User: What is the target, and where does the binder sit?

Advisor: It is UPF0179 protein DRN12_01720 from Candidatus Thermoplasmatota, possibly just one domain. A nanobody covers a site spanning strands, loops and short helices. All structures and outcomes here are computed, so even plausible binding effects remain unmeasured predictions.

User: Here are the sequences, each numbered sequentially rather than by an antibody scheme.

Target: MALVTLIGEKLAKKNLEFIYIGPLSECRNCKLKNVCFNLKPYRRYKIANVRDKKHSCNIHEGNVIAIEVEEQPIETTIEKRHTLGSIVRVEKKNCDNIECEYYDICTNEALQKNKTYKIVKIHESIKCPKGLKLNRAEVIE

Starting nanobody: EVQLVESGGGLVQAGGSLRLSCVASGIPRMRYLLAWYRQPPGNERDWVATIYGTSAVYADSVKGRFTVSRDNAKNTLYLQMNSLEPEDTATYYCWDQGRNIWGQGTLVTVSS

Modelled complex:
């Protein structure tokens, strides 16, 4: 069953992906907060459908519109020793190399401390400047 | 002050190519999702492409012709546009989700 949320109408396009970063302070008293705040922080979502119903919003240019979204797997890096389908402890890495192309997924804030994740896809080896032996991967809770 | 500045727009004949750039200043790194949107004359702003990490997603109308990429050392987002069609005529904007900011836009005109 697809989740329904609100997004600024300029952003509401089928197949667009976004990361939900949480409520803005301006939204905390909004009548629509239960719909706008119904997603998990730092998780990636894909817009599956755009609905017709519009609402006004203080933050977005113009109106917000209802969309149906599908949560996507968490993209991160995992040690090469781990295999597809394994349930492993993966935490965001403490990397300060902000120029690295993998910085965002190595430090992905969707990863919670002391949690395990199932590896659902393994992609290419990454070239880590620090010599870590990692693959780019997708995981789920 | 955080700013995004697009460049690389211009006049090009159909079938041609252009590469757009979006340079961020005032922050060391653009983070989370970055996207290109375009606004054809007299129309609403429309989504073109999104990049997160090394993964990119494209609108159906540009898939196969456009490529989004980034260079973190230069704090720059790129849009390579190939096989341009007159329907690609628009002002192109970059968007940084992390700060919810837009650039001022760069105009692309594709002539027959």
């Amino acid at each position: 069953m697809a989740l329904v949320t609100l997004i600024g109408e300029k952003l509401a396009k089928k197949n667009l992906e976004f990361i939900y970063i949480g409520p803005l302070s301006e939204c905390r008293n909004c009548k629509l907060k239960n719909v706008c705040f119904n997603l998990k922080p730092y998780r990636r979502y894909k817009i599956a459908n755009v609905r017709d119903k519009k609402h006004s919003c203080n933050i977005h240019e113009g109106n917000v519109i209802a969309i149906e979204v599908e949560e996507q797997p968490i993209e991160t890096t995992i040690e090469k020793r781990h295999t597809l389908g394994s349930i492993v402890r993966v935490e965001k890495k403490n990397c300060d190399n902000i120029e690295c192309e993998y910085y965002d997924i190595c430090t992905n804030e969707a990863l919670q401390k002391n949690k395990t994740y199932k590896i659902v896809k393994i992609h290419e080896s990454i070239k880590c400047p620090k010599g870590l032996k990692l693959n780019r991967a997708e995981v789920i809770e | 002050e955080v700013q995004l500045v697009e460049s690389g727009g211009g006049l090009v004949q159909a079938g041609g190519s252009l590469r757009l750039s979006c340079v961020a200043s005032g922050i060391p790194r653009m983070r989370y999702l970055l996207a290109w949107y375009r606004q054809p004359p007299g129309n609403e702003r429309d989504w073109v492409a999104t990049i997160y990490g090394t993964s990119a997603v494209y609108a159906d109308s540009v898939k196969g012709r456009f490529t989004v990429s980034r260079d973190n050392a230069k704090n720059t987002l790129y849009l390579q546009m190939n096989s341009l069609e007159p329907e690609d005529t628009a002002t192109y904007y970059c968007w940084d989700q992390g700060r919810n900011i837009w650039g001022q836009g760069t105009l692309v005109t594709v002539s027959s």

Each trial substitutes nanobody residues in the baseline, the best design so far. What does Gln97→Trp do?

Advisor: Gln97, in CDR3, lies against target Ile19 and hydrogen-bonds to its backbone. The variant is predicted to bind far worse. No reliable pose emerges, perhaps because the bulky indole cannot reproduce that bond.

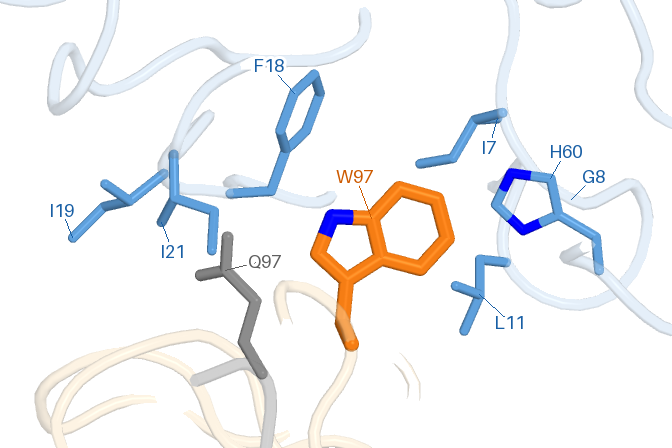
Gln97→Trp near target Phe18 and Ile19, with the old side chain gray, the new one orange and target residues blue. Each close-up shows one of several predicted models, with close polar atoms joined by dashes; the text counts only contacts that most of the models share.

User: And Gly98→Ala?

Advisor: This CDR3 glycine only grazes target Ile21. Alanine is superior by the score and enters the baseline. Its methyl rests on Ile21, plausibly filling a small hydrophobic gap, while binder Tyr32 leaves Ile21 and gains hydrogen bonds to target Asp104 and Glu109.

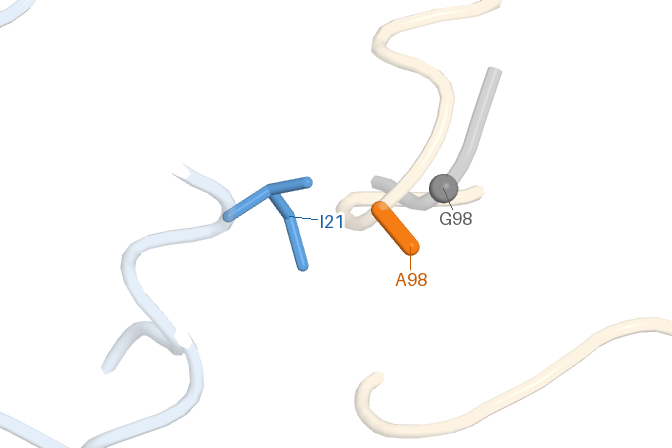
Gly98→Ala beside target Ile21.

User: What about Pro28→Lys + Thr54→Val?

Advisor: Pro28, in CDR1, brushes target Ile98, and Thr54, in CDR2, meets target Glu101 and Tyr102. The pair is predicted to bind worse. Valine adds contact with target Arg136 and lysine stays peripheral, but binder Tyr32 loses its new hydrogen bonds. That loss may matter, though neither substitution can be singled out.

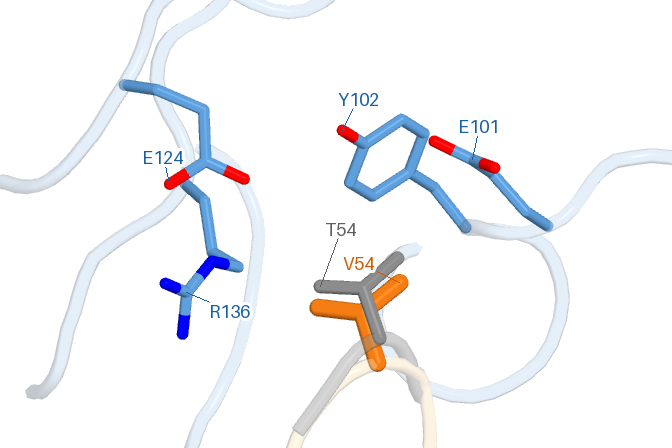
Thr54→Val among target Glu101, Tyr102 and Arg136.

User: How does Leu33→Phe + Trp95→Tyr fare?

Advisor: Leu33, in CDR1, sits on target Phe18 and Ile19, while Trp95, in CDR3, covers target Leu11. This design is predicted to bind better, and both substitutions carry forward. Tyrosine still covers Leu11, and phenylalanine also reaches target Glu17 and Arg44. Broader packing across the strand may help, but the credit is shared.

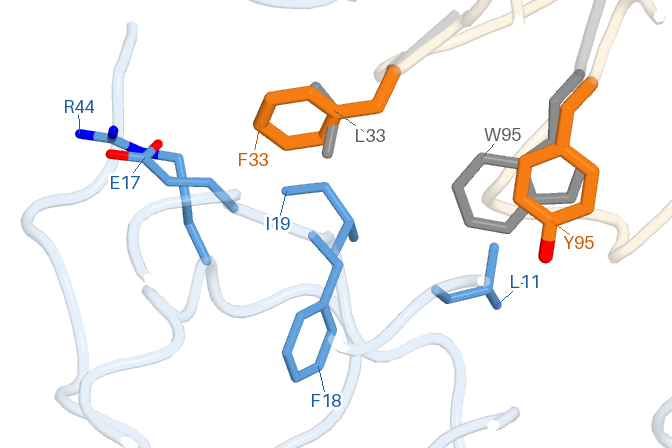
Leu33→Phe + Trp95→Tyr with target Leu11, Glu17, Phe18, Ile19 and Arg44.

User: What happens with Pro28→Met + Tyr95→Val?

Advisor: The proline skims target Ile98, and the tyrosine leans on target Leu11. By the score, the result is far inferior. Neither new residue keeps a lasting contact, and binder Arg29 loses its salt bridge to target Asp104. Valine is probably too short to reach Leu11.

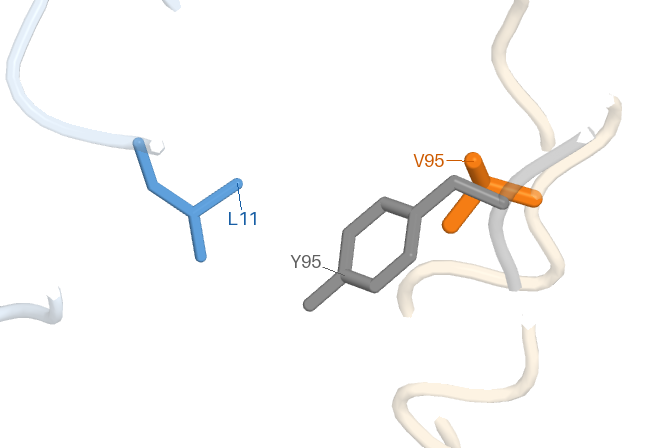
Tyr95→Val near target Leu11.

User: And Pro28→Lys alone?

Advisor: Pro28 has just its light touch on target Ile98. The variant is predicted to bind about as well, so the baseline stands. Lysine settles against Ile98, but extra contact at this edge apparently adds little.

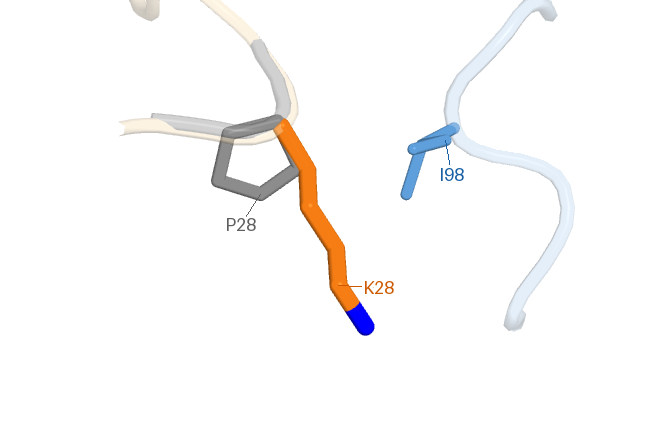
Pro28→Lys beside target Ile98.

User: What does Arg31→Tyr + Gly53→Lys do?

Advisor: Arg31, in CDR1, forms salt bridges with target Asp104 and Glu109, hydrogen-bonds to Thr107 and lies against Tyr103. Gly53, in CDR2, grazes target Glu101. The combination is predicted to bind much worse and has no dependable pose. Removing a positive charge from between acidic residues is a likely cause, although the lysine may contribute.

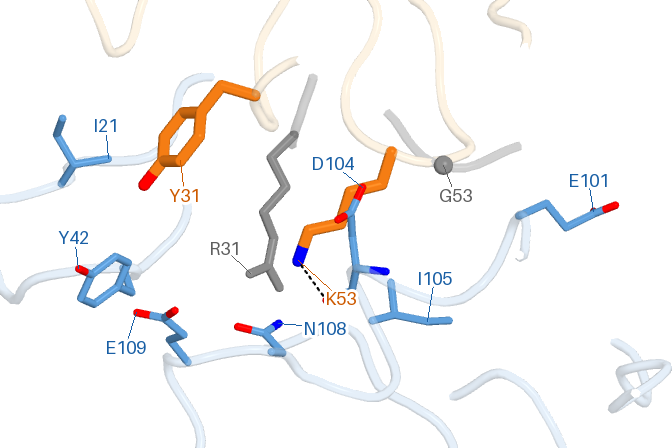
Arg31→Tyr + Gly53→Lys near target Glu101, Asp104 and Glu109.

User: How about Phe33→Glu + Ala98→Gly?

Advisor: Phe33 spans target Glu17, Phe18, Ile19 and Arg44, and Ala98 touches target Ile21. The design is greatly inferior by the score, and its placement is uncertain. Glutamate would put a charge against hydrophobic residues and near Glu17, while glycine gives up the methyl.

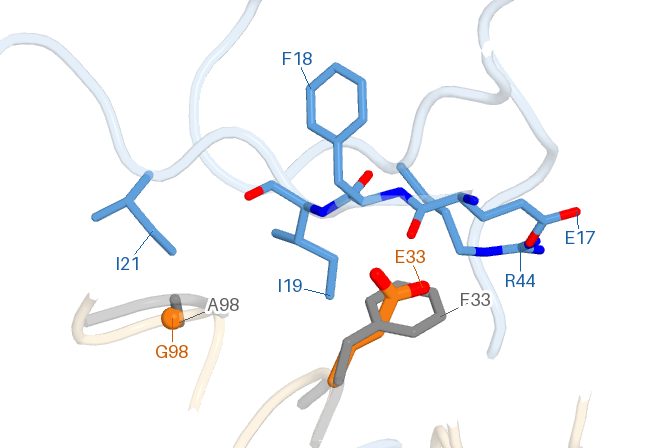
Phe33→Glu + Ala98→Gly near target Glu17, Phe18, Ile19 and Ile21.

User: And Thr54→Ala + Tyr95→Pro?

Advisor: In this baseline, Thr54 rests on target Glu101 and Tyr95 on target Leu11. The variant is predicted to bind far worse. Alanine contacts target Arg136 instead, and proline has no stable partner. Uncovering Leu11 again is a plausible cost, and proline may also distort the binder's strand.

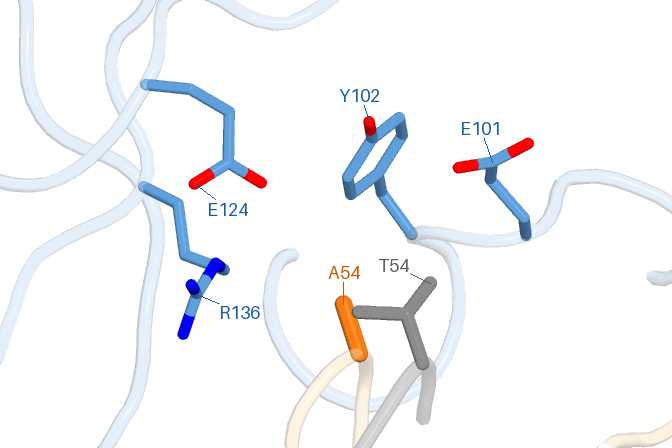
Thr54→Ala near target Glu101 and Arg136.

User: What of Pro28→Phe + Arg31→Ile?

Advisor: Pro28 borders target Ile98, while Arg31 bonds to target Asp104, Thr107 and Glu109. The score rates this pair far inferior. No trustworthy pose is found. Isoleucine cannot make arginine's polar side-chain contacts, which could explain it, though phenylalanine's part is unknown.

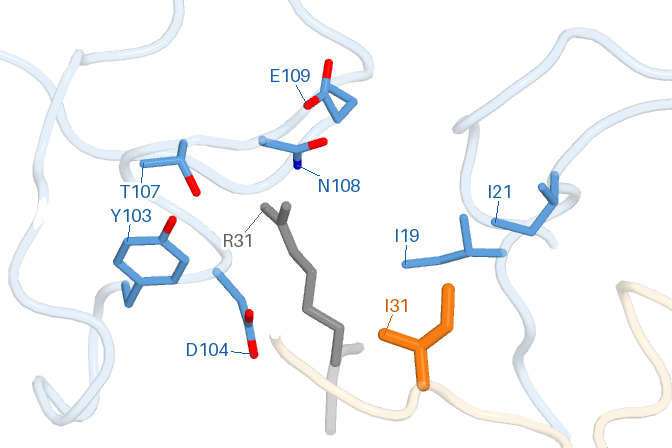
Arg31→Ile near target Asp104, Thr107 and Glu109.

User: What comes of Gly53→Ala + Thr54→Val?

Advisor: Both CDR2 residues meet target Glu101, the glycine only faintly. Together the substitutions are predicted to bind better and join the baseline. Alanine brushes target Glu101 and Ile105, and valine packs against Glu101, Tyr102 and Arg136. Small nonpolar groups may suit the ring and the carbon stems of these charged residues. Valine also appears in an earlier, inferior pair, so it cannot take the credit alone.

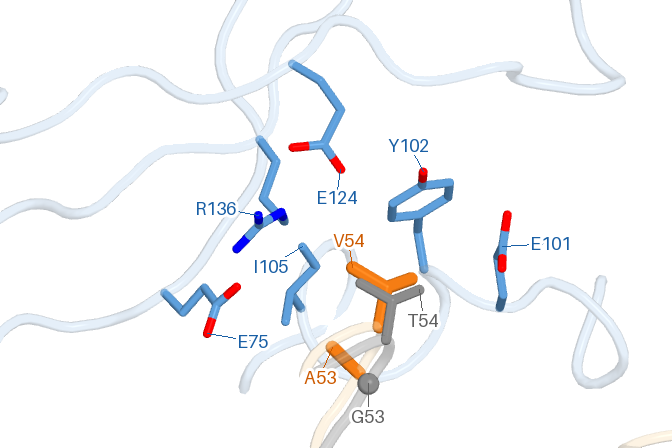
Gly53→Ala + Thr54→Val with target Glu101, Tyr102, Ile105 and Arg136.

User: And Ala53→Arg?

Advisor: Ala53 lightly touches target Glu101 and Ile105. Arginine is about level by the score, so alanine stays. It forms salt bridges with target Glu101 and Glu124 but approaches the positive Arg136, and binder Tyr52 loses contact with target Glu75 and Ile105. The gains and costs may cancel.

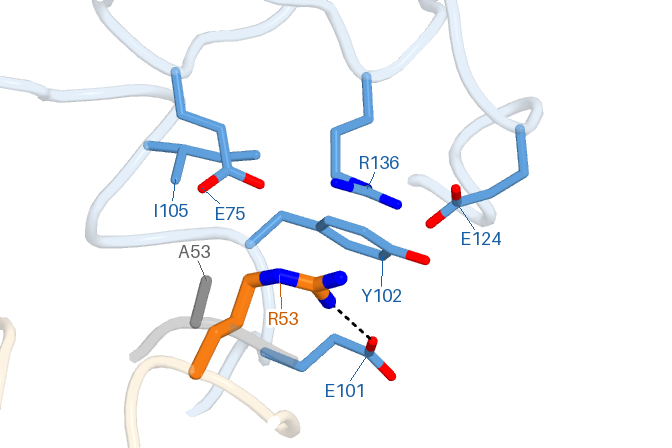
Ala53→Arg among target Glu101, Glu124 and Arg136.

User: How does Gln97→Leu fare?

Advisor: Gln97 lies on target Phe18 and Ile19 and bonds to the Ile19 backbone. With leucine, the nanobody is predicted to bind worse. Of those contacts only Phe18 remains, and binder Tyr32 loses hydrogen bonds too. Hydrophobic packing seemingly cannot replace the amide's bond to the strand.

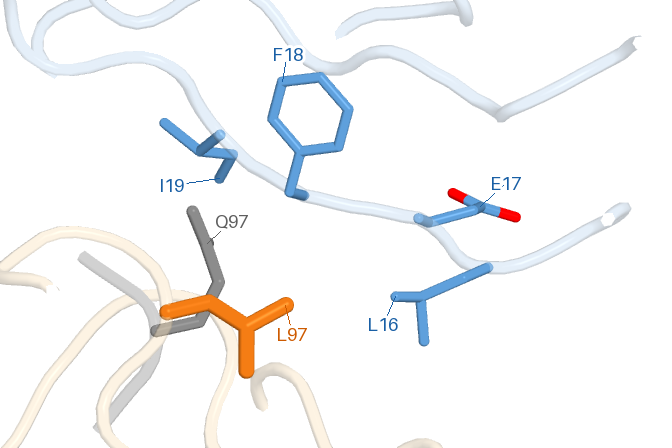
Gln97→Leu beside target Phe18 and Ile19.

User: What about Pro28→Ile + Tyr32→Phe?

Advisor: Pro28 skims target Ile98. Tyr32, in CDR1, contacts target Ile19 and Tyr42, and hydrogen-bonds to Asp104 through its own backbone and to the backbone of Glu109. This variant is far inferior by the score. Isoleucine makes no steady contact, phenylalanine touches only Ile19 and Ile21, and binder Arg29 loses bonds to the target backbone. The missing hydroxyl, the replaced proline or both may unsettle CDR1.

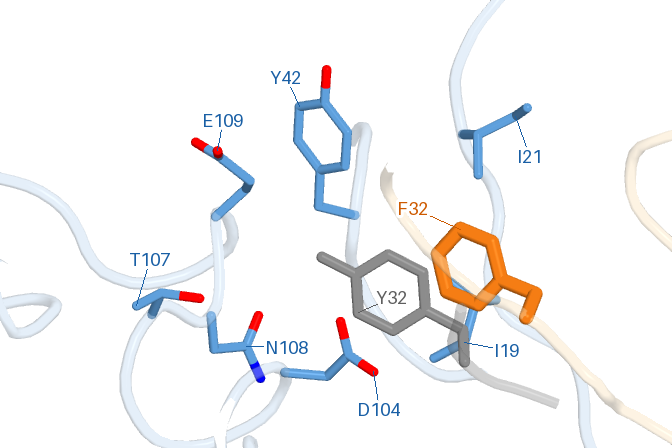
Tyr32→Phe near target Ile19, Ile21, Asp104 and Glu109.

User: And Phe33→Gly + Val54→Thr?

Advisor: Phe33 covers target Glu17 through Ile19 and Arg44, while Val54 meets target Glu101, Tyr102 and Arg136. The pair is predicted to bind much worse. Glycine merely grazes Ile19, and threonine touches Arg136 and hydrogen-bonds to target Glu75. Since earlier baselines tolerate threonine, the gap left by the ring is probably the larger cost.

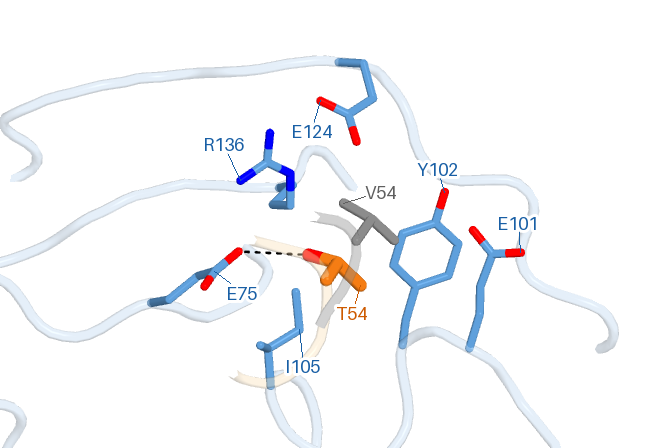
Val54→Thr near target Glu75 and Arg136.

User: What does Phe33→Leu + Ala98→Pro do?

Advisor: Phe33 lies across that same target patch, and Ala98 meets target Ile21. Predicted binding is essentially unchanged, and the baseline stays. Leucine holds Glu17 and Phe18, and proline keeps Ile21, suggesting that other nonpolar side chains can serve here. Binder Arg31 loses its salt bridge to target Glu109, and the contacts do not explain why this costs so little.

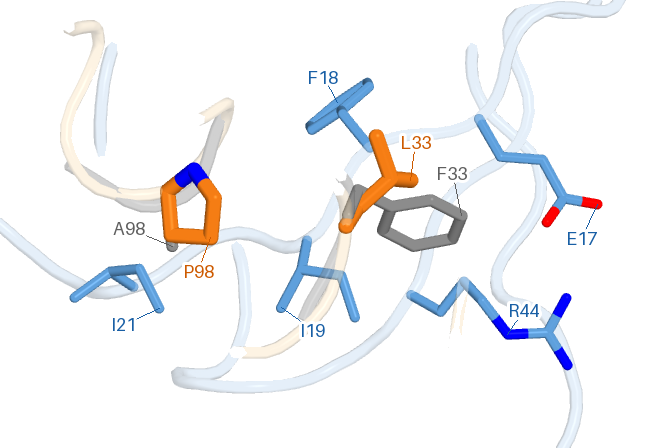
Phe33→Leu + Ala98→Pro with target Glu17, Phe18 and Ile21.

User: How about Arg31→Pro + Tyr95→Trp?

Advisor: Arg31 engages target Asp104, Thr107 and Glu109, and Tyr95 covers target Leu11. The design is predicted to bind far worse, with no convincing pose. Tryptophan already fits in the starting nanobody, so suspicion falls on proline, which removes the charge and constrains the loop.

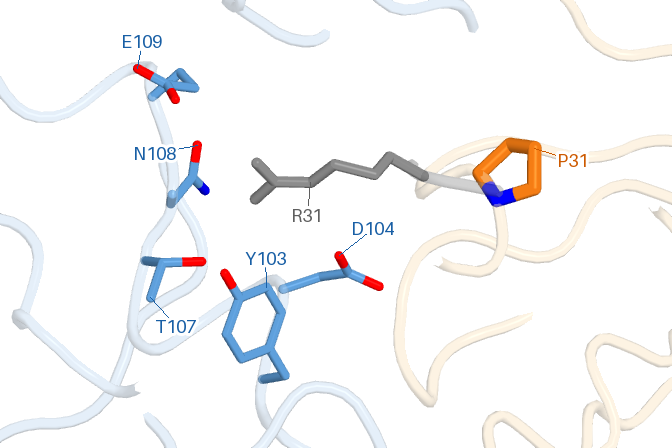
Arg31→Pro near target Asp104, Thr107 and Glu109.

User: And Pro28→Ser + Gln97→Glu?

Advisor: Pro28 brushes target Ile98, while Gln97 bonds to the backbone of target Ile19. By the score, this is greatly inferior. The pose is unresolved. Glutamate lacks glutamine's hydrogen-bond donor and brings charge to a hydrophobic patch, and serine may loosen CDR1.

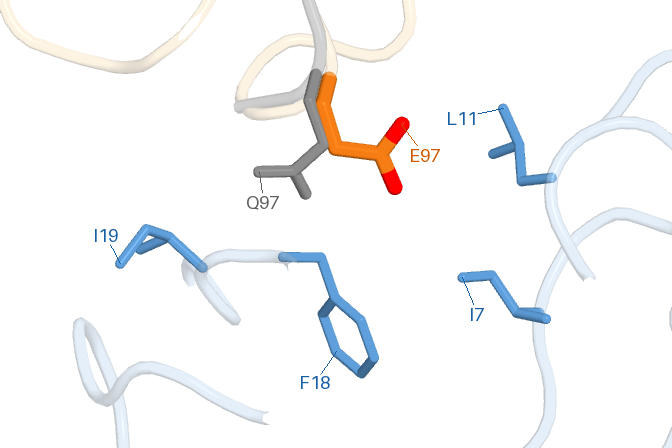
Gln97→Glu, laid onto the earlier design's pose, near target Phe18 and Ile19.

User: Which design is best overall?

Advisor: The one carrying Leu33→Phe + Gly53→Ala + Thr54→Val + Trp95→Tyr + Gly98→Ala. It is predicted to bind far better than the start, with a confidently modelled interface.

Final nanobody: EVQLVESGGGLVQAGGSLRLSCVASGIPRMRYFLAWYRQPPGNERDWVATIYAVSAVYADSVKGRFTVSRDNAKNTLYLQMNSLEPEDTATYYCYDQARNIWGQGTLVTVSS

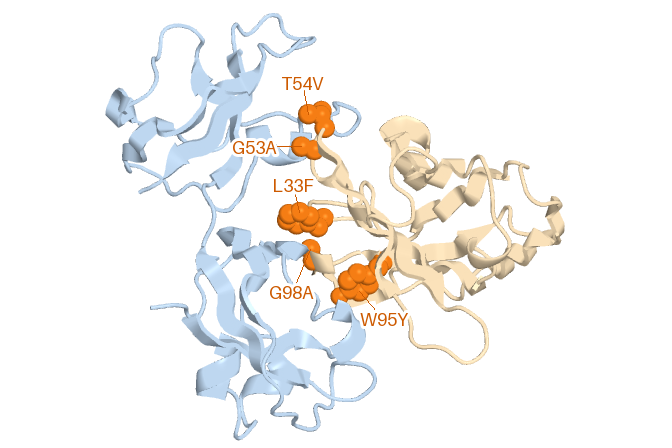
The final complex, with the target pale blue, the binder pale orange and side chains that differ from the start as orange spheres.

User: What does this target want from a binder?

Advisor: The predictions favor positive charge around target Asp104, supplied by binder Arg29, Arg31 and Arg70, with binder Tyr32 hydrogen-bonding nearby. Along the target strand, they favor phenylalanine or leucine at binder position 33, glutamine at 97 to bond with the Ile19 backbone, and a small nonpolar residue at 98 against Ile21. An aromatic at 95 covers target Leu11, helped by framework Tyr37 and Trp102. Alanine and valine at 53 and 54 suit the patch around target Glu101, where extra salt bridges bring no predicted gain.

The designs to avoid, by these predictions, replace Arg31 or Gln97, put glycine or glutamate at 33, or shrink the residue at 95. Much of that evidence comes from paired substitutions, so individual blame is tentative. Keeping Pro28 is the cautious choice, since lysine alone is neutral and every pair that changes it is inferior by the score.